# A nanobody against a Solirubrobacter STAS domain-containing protein

The surface covered by this nanobody, on a STAS domain-containing protein from Solirubrobacter, consisted of strands bearing both hydrophobic and charged side chains, their neighbouring loops and the C-terminal tail. All structures and binding outcomes described here were computed, and none was measured.

Target sequence: MIDHRHTSVGKSAVVTLYEPGGSLYRPRIVSFDAQLAILRIEGDEDRTTSGRRRRPFSAALTATRDVIVDLSGLTFADPSLMIDLACLAQRLRARGVTLWLAHPQPNIRTLIETVGLHRLPAVRIDGAKPAFT

Starting nanobody: QVQLQESGGGLVQPGGSLRLSCAASGSTFSIIGMGWYRQAPGKQREQVATISRFGNTNYADSVKGRFTISRDNAKNTVYLQMNSLKPEDTAVYYCNADYYRGGKFYTDSWGQGTQVTVSS

Co-folded model of the target and the binder:
Amino acid sequence: MIDHRHTSVGKSAVVTLYEPGGSLYRPRIVSFDAQLAILRIEGDEDRTTSGRRRRPFSAALTATRDVIVDLSGLTFADPSLMIDLACLAQRLRARGVTLWLAHPQPNIRTLIETVGLHRLPAVRIDGAKPAFT
Amino acid sequence: QVQLQESGGGLVQPGGSLRLSCAASGSTFSIIGMGWYRQAPGKQREQVATISRFGNTNYADSVKGRFTISRDNAKNTVYLQMNSLKPEDTAVYYCNADYYRGGKFYTDSWGQGTQVTVSS
């Protein structure tokens, strides 16, 4: 039984589906560091979070050096993120800028490889490293 | 070019501890991430632990709860604290770094490796 010090709503389990607590909450970050050209993506990303990508991805379009997509904190993604990264890479390609996919966790690496994002002309992945399985 | 120097390997009994260090050096570069990989004889090299410049860490399932990766940003050094060591942790441990230099990103910088042997 959950600690009743939370003002449990007057209904049974239906109104207690989510508590704002640590175990169900994971911080989400999408940001671009223009000095280092690092696009940082952390937490869970899907179609419902795509609005948070707009500003950082627009900022990344101004890069004049290779863009690093730091995926080390990305725990879940659906294809909507892959599409946005592909779009970003295609737009950067016109200026000779490469998008590097760095440190994906195994589930994210599988998604990248399944959709073929790593095969795009302006996309590289940390392929010199052994894949973690 | 960035050079990686590992240290801290050795022979230890099961249940013991070791602390590996890896220092990155060279002319003008920016570290994006660092990590530890290991290879036992006759096996493929596998990822052990990684840490990003923002402090995000990832671990192989086989080492979670026993190994801790950390870094000293000022020294471009990464550490691997290995506790509760088991015979299956016996391997050569390699350091790897992802870095920027001259507007290019590099992922192929490896150290020479340090032997860890867990044996009674």
């Amino acid at each position: 039984m959950i600690d009743h010090r939370h003002t449990s709503v007057g209904k049974s389990a239906v109104v207690t589906l989510y508590e704002p607590g640590g175990s169900l909450y994971r911080p989400r970050i999408v940001s671009f560091d223009a000095q280092l050209a690092i696009l940082r993506i952390e937490g869970d990303e899907d179609r419902t979070t795509s609005g948070r990508r707009r500003r950082p991805f627009s900022a990344a379009l101004t890069a004049t050096r290779d863009v690093i997509v730091d995926l080390s904190g990305l725990t879940f993604a659906d294809p909507s993120l892959m599409i946005d990264l592909a779009c970003l890479a295609q737009r950067l390609r016109a200026r000779g800028v490469t998008l590097w996919l760095a440190h994906p966790q195994p589930n994210i690496r599988t998604l990248i490889e399944t959709v073929g994002l790593h095969r795009l002309p302006a996309v590289r992945i940390d392929g010199a490293k052994p894949a973690f399985t | 070019q960035v050079q990686l120097q590992e240290s801290g390997g050795g022979l230890v009994q099961p249940g013991g501890s070791l602390r590996l260090s890896c220092a990155a050096s060279g002319s003008t570069f920016s570290i994006i991430g660092m990590g530890w990989y290991r290879q036992a004889p006759g096996k493929q090299r596998e990822q052990v632990a990684t840490i990003s410049r923002f402090g995000n860490t990832n671990y192989a399932d086989s080492v979670k709860g026993r190994f801790t990766i950390s870094r000293d940003n000022a020294k471009n050094t990464v550490y691997l604290q290995m506790n509760s060591l088991k015979p299956e942790d016996t391997a050569v441990y390699y350091c790897n770094a992802d870095y920027y230099r001259g507007g290019k990103f590099y992922t192929d910088s490896w150290g020479q490796g340090t032997q860890v042997t867990v044996s009674s």

Numbering runs sequentially along each chain and follows no antibody scheme. At the start, the binder's CDR1 and CDR2 covered the region around target I38, E42 and S72. CDR3 lay across target I68, W100, H103 and K129, while the framework met P130 and F132 in the target's tail. Each round made one substitution in the reference, meaning the best design so far.

## 1. T107→P

T107→P, in CDR3, ranked worse than the starting design and was dropped. Threonine had rested against target W100 and D126, but the variant could not be placed reliably. Proline restricts the backbone, which may not have suited the loop as it then stood.

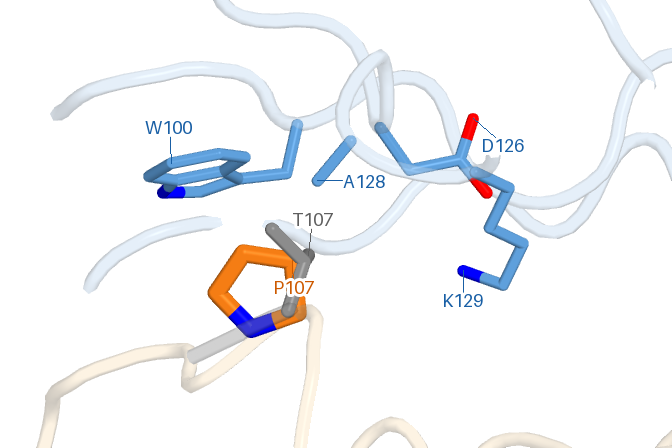
T107→P is shown with the old side chain gray, the new one orange, and target W100, D126 and K129 blue. Dashes in these pictures mark polar contacts in a single prediction; some don't hold up in repeat predictions, and the text doesn't count them.

## 2. N56→L

Computed binding went down with N56→L in CDR2, so asparagine stayed. Asparagine had hydrogen-bonded to target E42 and lain against S72 and G73. Leucine is similar in size but has no polar group to offer, and the variant's position was uncertain.

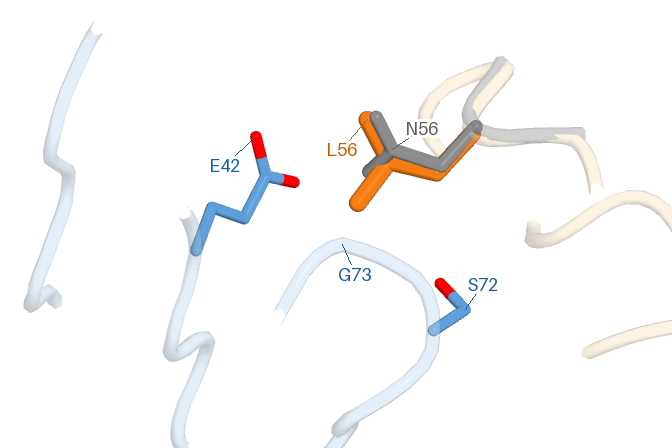
N56→L is overlaid on the earlier pose beside target E42, S72 and G73.

## 3. F105→Y

F105→Y, in CDR3, ranked better and became the reference. The ring still lay on target I68 and W100 and now also reached A102. The backbones of binder Y105 and G103 both gained hydrogen bonds to target D66, suggesting that the added hydroxyl helped indirectly, by changing how the loop sat.

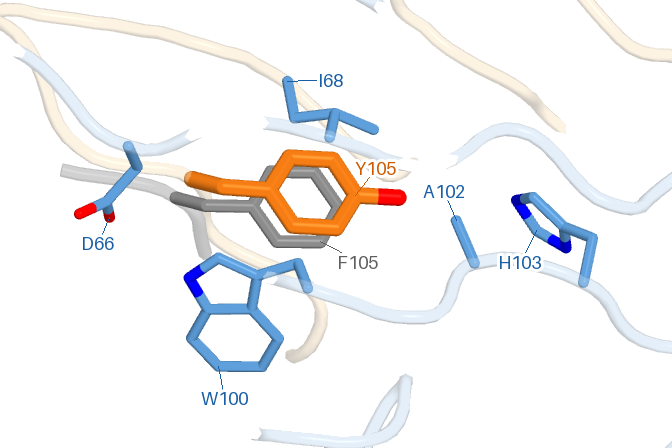
F105→Y is shown with target D66, I68, W100 and A102.

## 4. T107→P

Made alongside Y105, T107→P was predicted to boost binding and was carried forward. In the reference, threonine had only grazed target W100, D126 and K129. Proline settled against the first two, and its backbone hydrogen-bonded to the third. Binder D98 and D108 also gained packing against target H103 and K129, respectively.

Only F105→Y separated this round from round 1. Tyrosine may have favored a loop shape that proline could then stabilize, a reminder that a substitution's effect depends on its neighbours.

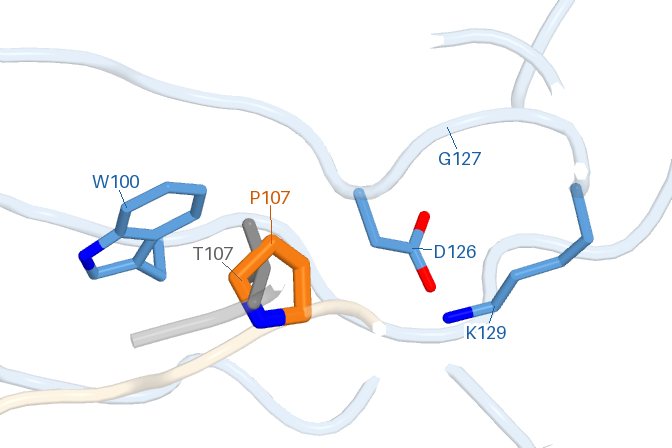
T107→P is shown with target W100, D126 and K129.

## 5. K104→R

K104→R left computed binding about the same and was not adopted. Lysine and arginine both merely brushed target D66 from this CDR3 position, so the exchange preserved the charge and added no firm contact.

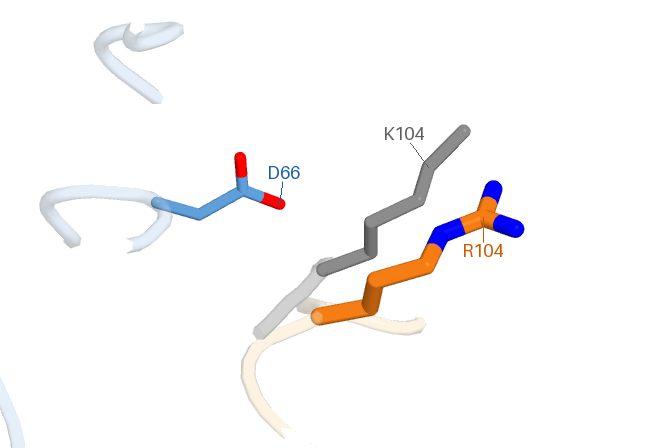
K104→R is shown beside target D66.

## 6. Y100→A

Computed binding went up sharply with Y100→A in CDR3, making this the new reference. Tyrosine had lain against target R65, D66 and I68, hydrogen-bonding to R65 and the D66 backbone. Alanine hardly reached R65 and I68.

The lost contacts did not explain the gain. Perhaps the bulky ring had crowded or strained the loop, costing more than its interactions returned.

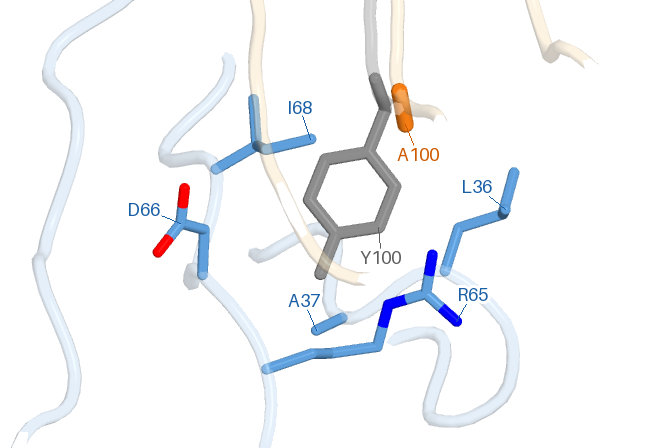
Y100→A is shown with target R65, D66 and I68.

## 7. Y105→W

Y105→W ranked far worse and was discarded. Tyrosine had fitted against target I68 and W100, its backbone bonded to D66, whereas tryptophan gave no dependable model of the complex. The double ring may have been too large for this site.

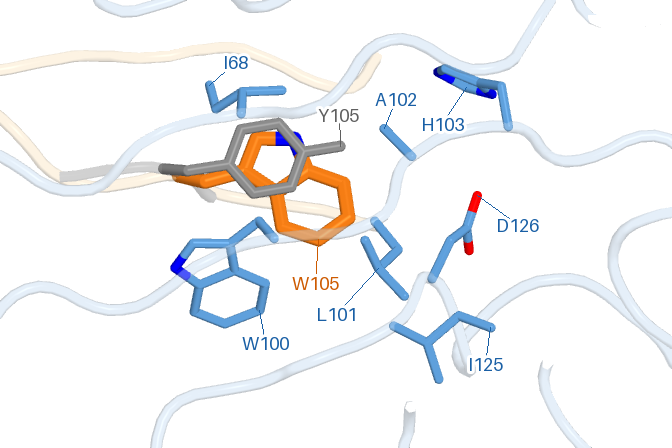
Y105→W is shown with target I68, W100 and A102.

## 8. Y105→F

The reversal Y105→F underperformed heavily in silico, so tyrosine remained. Phenylalanine kept the same contacts with target D66, I68 and W100. Elsewhere, binder R45 and D98 lost their packing against target P130 and H103, respectively, while binder W110 gained contact with target K129. As in round 3, the hydroxyl seemed to influence the wider fit, although the local contacts did not show how.

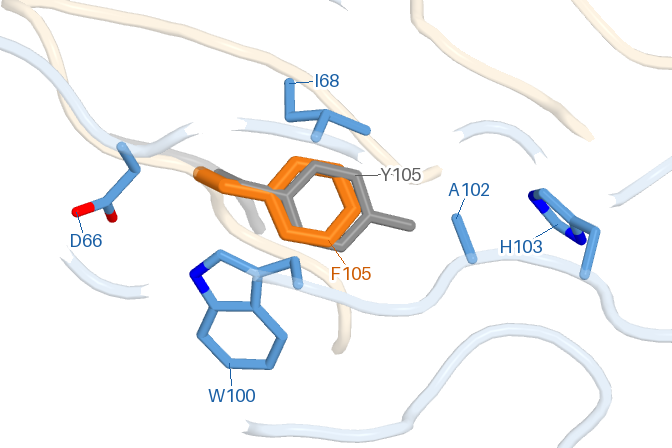
Y105→F is shown with target D66, I68, W100 and H103.

## 9. Y105→K

Y105→K was predicted to diminish binding greatly and was rejected. No trustworthy placement emerged. A flexible, charged chain was probably a poor replacement for the flat ring that had covered the hydrophobic target residues I68 and W100.

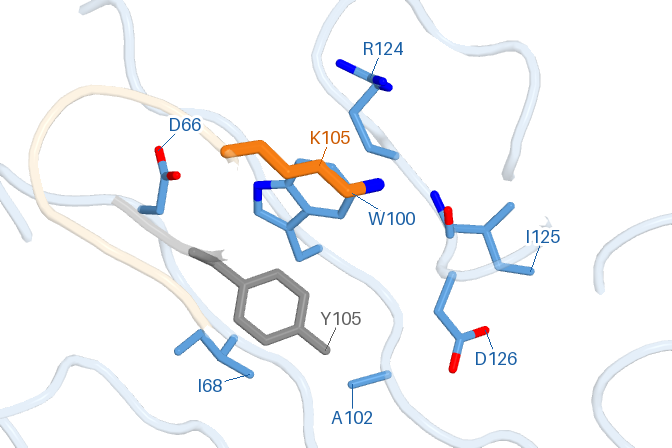
Y105→K is overlaid on the earlier pose near target D66, I68 and W100.

## 10. N56→Y

In CDR2, N56→Y ranked far worse, leaving the reference in place. Asparagine had hydrogen-bonded to target E42 and S72, and the variant's binding mode was unresolved. Taken with round 2, this suggested that the site needed a side chain both compact and polar.

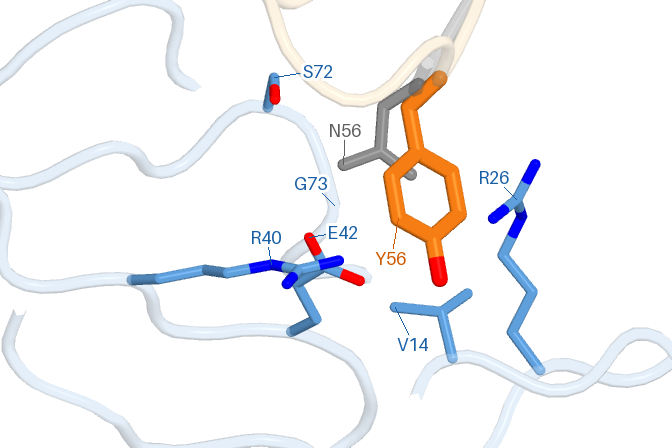
N56→Y is overlaid on the earlier pose near target E42, S72 and G73.

## 11. D98→L

D98→L, in CDR3, was expected to hurt binding severely and was dropped. Aspartate had formed a salt bridge with target K129 and a hydrogen bond with H103. Leucine's side chain can make neither, a likely reason why the variant could not be placed with confidence.

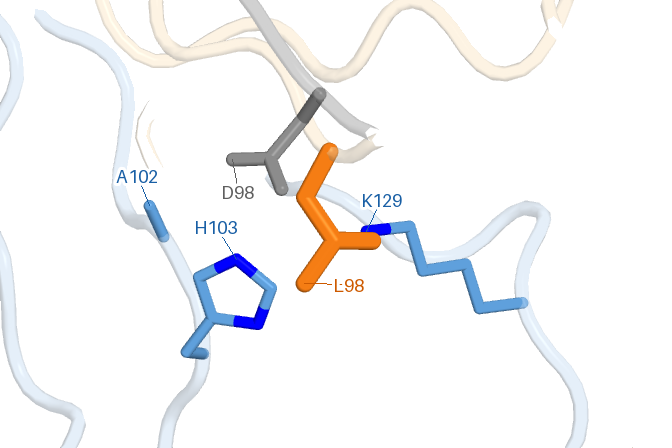
D98→L is overlaid on the earlier pose beside target H103 and K129.

## 12. G103→F

Computed binding went down steeply with G103→F in CDR3, and glycine was retained. Phenylalanine leaned on target R65, but the backbone-to-backbone hydrogen bond with target D66 disappeared. Glycine allows backbone angles that other residues resist, and that bond may have depended on them.

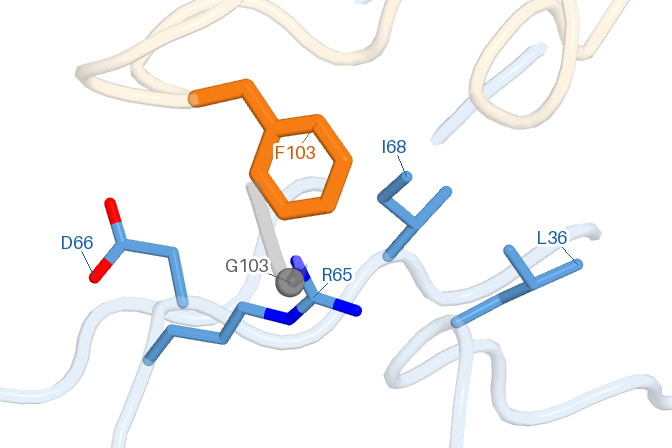
G103→F is shown near target R65 and D66, with the old binder overlaid on the new pose.

## 13. N58→I

N58→I, in CDR2, ranked about level with the reference and was not kept. Asparagine had hydrogen-bonded to the backbone of target S72 and touched F132, while isoleucine met target Q105 instead. Either the trade was roughly even or these contacts contributed little.

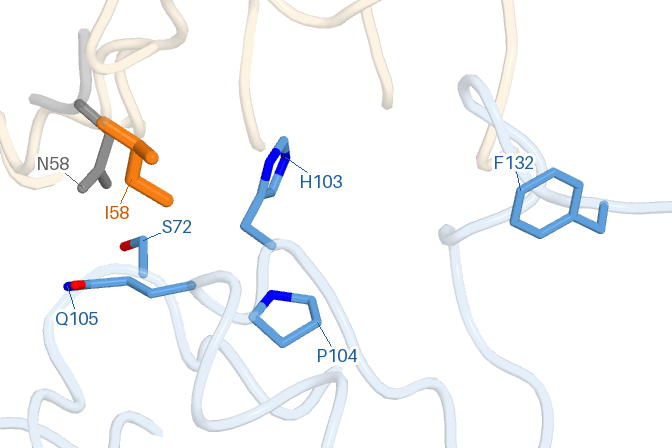
N58→I is shown with target S72, Q105 and F132.

## 14. D98→N

D98→N underperformed by a wide margin in silico and was set aside. The modelled complex was unreliable. Asparagine keeps aspartate's shape and could in principle still hydrogen-bond to target H103, so the result pointed to the negative charge, and its pairing with target K129, as the important feature.

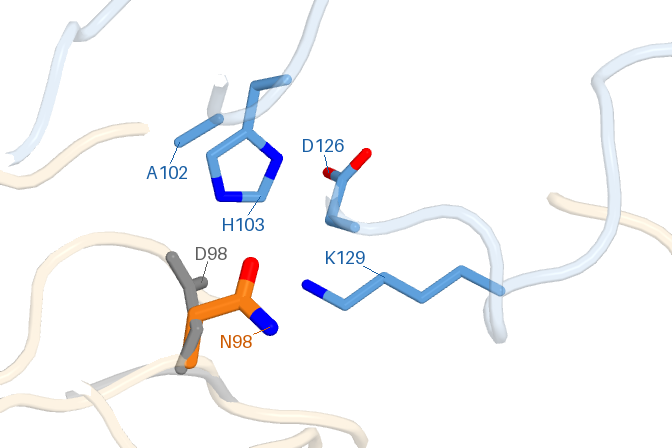
D98→N is overlaid on the earlier pose near target H103, D126 and K129.

## 15. D98→K

The charge reversal D98→K also ranked far worse, and aspartate stayed. No clear binding arrangement was found. Lysine would have put a positive charge beside target K129, presumably turning attraction into repulsion.

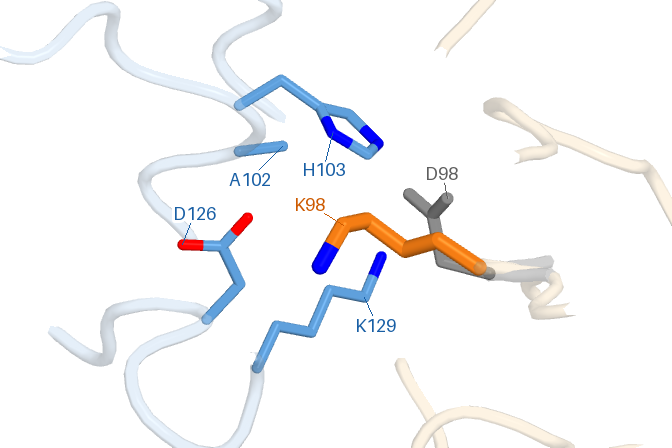
D98→K is overlaid on the earlier pose beside target H103, D126 and K129.

## 16. G103→E

G103→E was predicted to diminish binding strongly and was discarded. Glycine had bonded to target D66 through the backbone, while the variant's placement was doubtful. Repulsion from that aspartate was possible, but the loss of glycine's small size and flexibility would account for both this round and round 12.

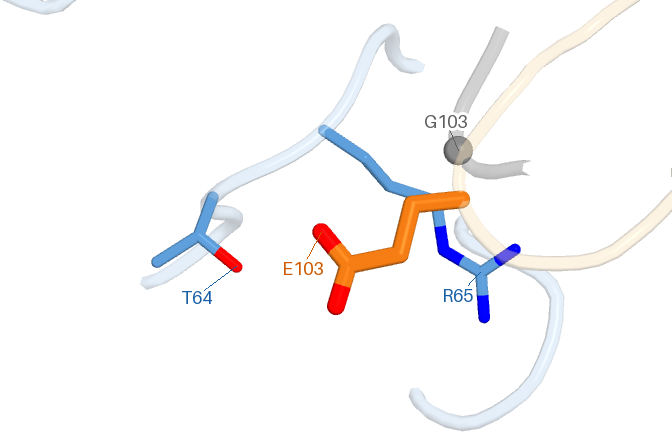
G103→E is shown with target T64 and R65.

## 17. R53→M

With R53→M in CDR2, computed binding fell far below that of the reference, which was retained. Both side chains lay against target I38, but binder I32, in CDR1, lost its own contact with that residue. Arginine may have helped position the neighbouring loop, though this modest change did not fully explain so large a drop.

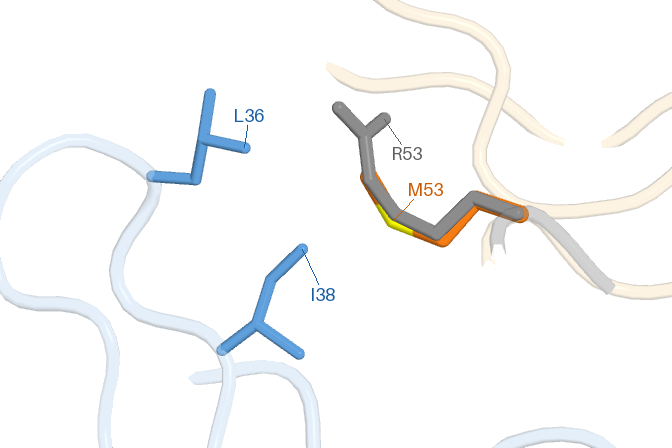
R53→M is shown with target L36 and I38.

## 18. G55→S

G55→S, in CDR2, was expected neither to help nor to hurt appreciably, and the reference stood. Neither residue made lasting contact with the target. A salt bridge appeared between binder D108 and target K129 without improving the ranking.

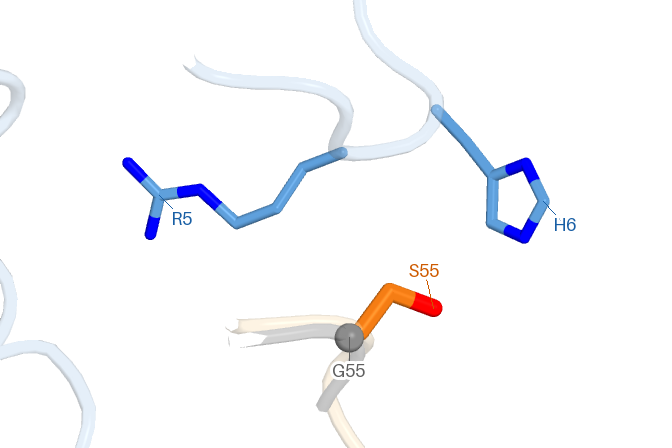
G55→S is shown with target R5 and H6.

## The best design and what the target favored

The best design was the reference set in round 6, which combined F105→Y, T107→P and Y100→A. It ranked far better than the start, and its interface was predicted with confidence.

Final nanobody: QVQLQESGGGLVQPGGSLRLSCAASGSTFSIIGMGWYRQAPGKQREQVATISRFGNTNYADSVKGRFTISRDNAKNTVYLQMNSLKPEDTAVYYCNADYARGGKYYPDSWGQGTQVTVSS

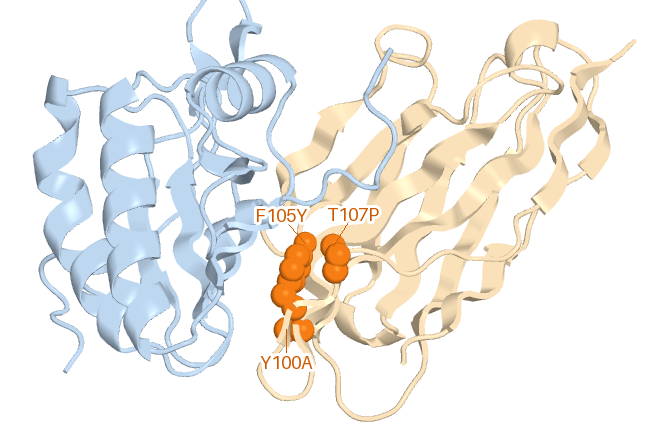
The final complex is shown with the target pale blue, the binder pale orange, and the side chains from Y100→A, F105→Y and T107→P as orange spheres.

In the binder's CDR3, the predictions favored a negative charge at 98, facing target H103 and K129, and tyrosine at 105, lying over target I68 and W100. They preferred a small alanine to tyrosine at 100, glycine at 103 for the backbone bond to target D66, and proline at 107 once Y105 was present.

In CDR2, they favored the compact, polar N56 beside target E42 and S72, and arginine over methionine at 53. Binder I32 and F54 covered target I38, and framework Y37, R45, Q47 and W110 met the target's tail, but these positions were never varied.

The changes to avoid, by these predictions, were removing or reversing the charge at binder position 98, adding a sizeable side chain at 103, replacing Y105 even with another aromatic, and putting a greasy or bulky residue at 56. Positions 55, 58 and 104 tolerated the substitutions tried but offered no predicted gain.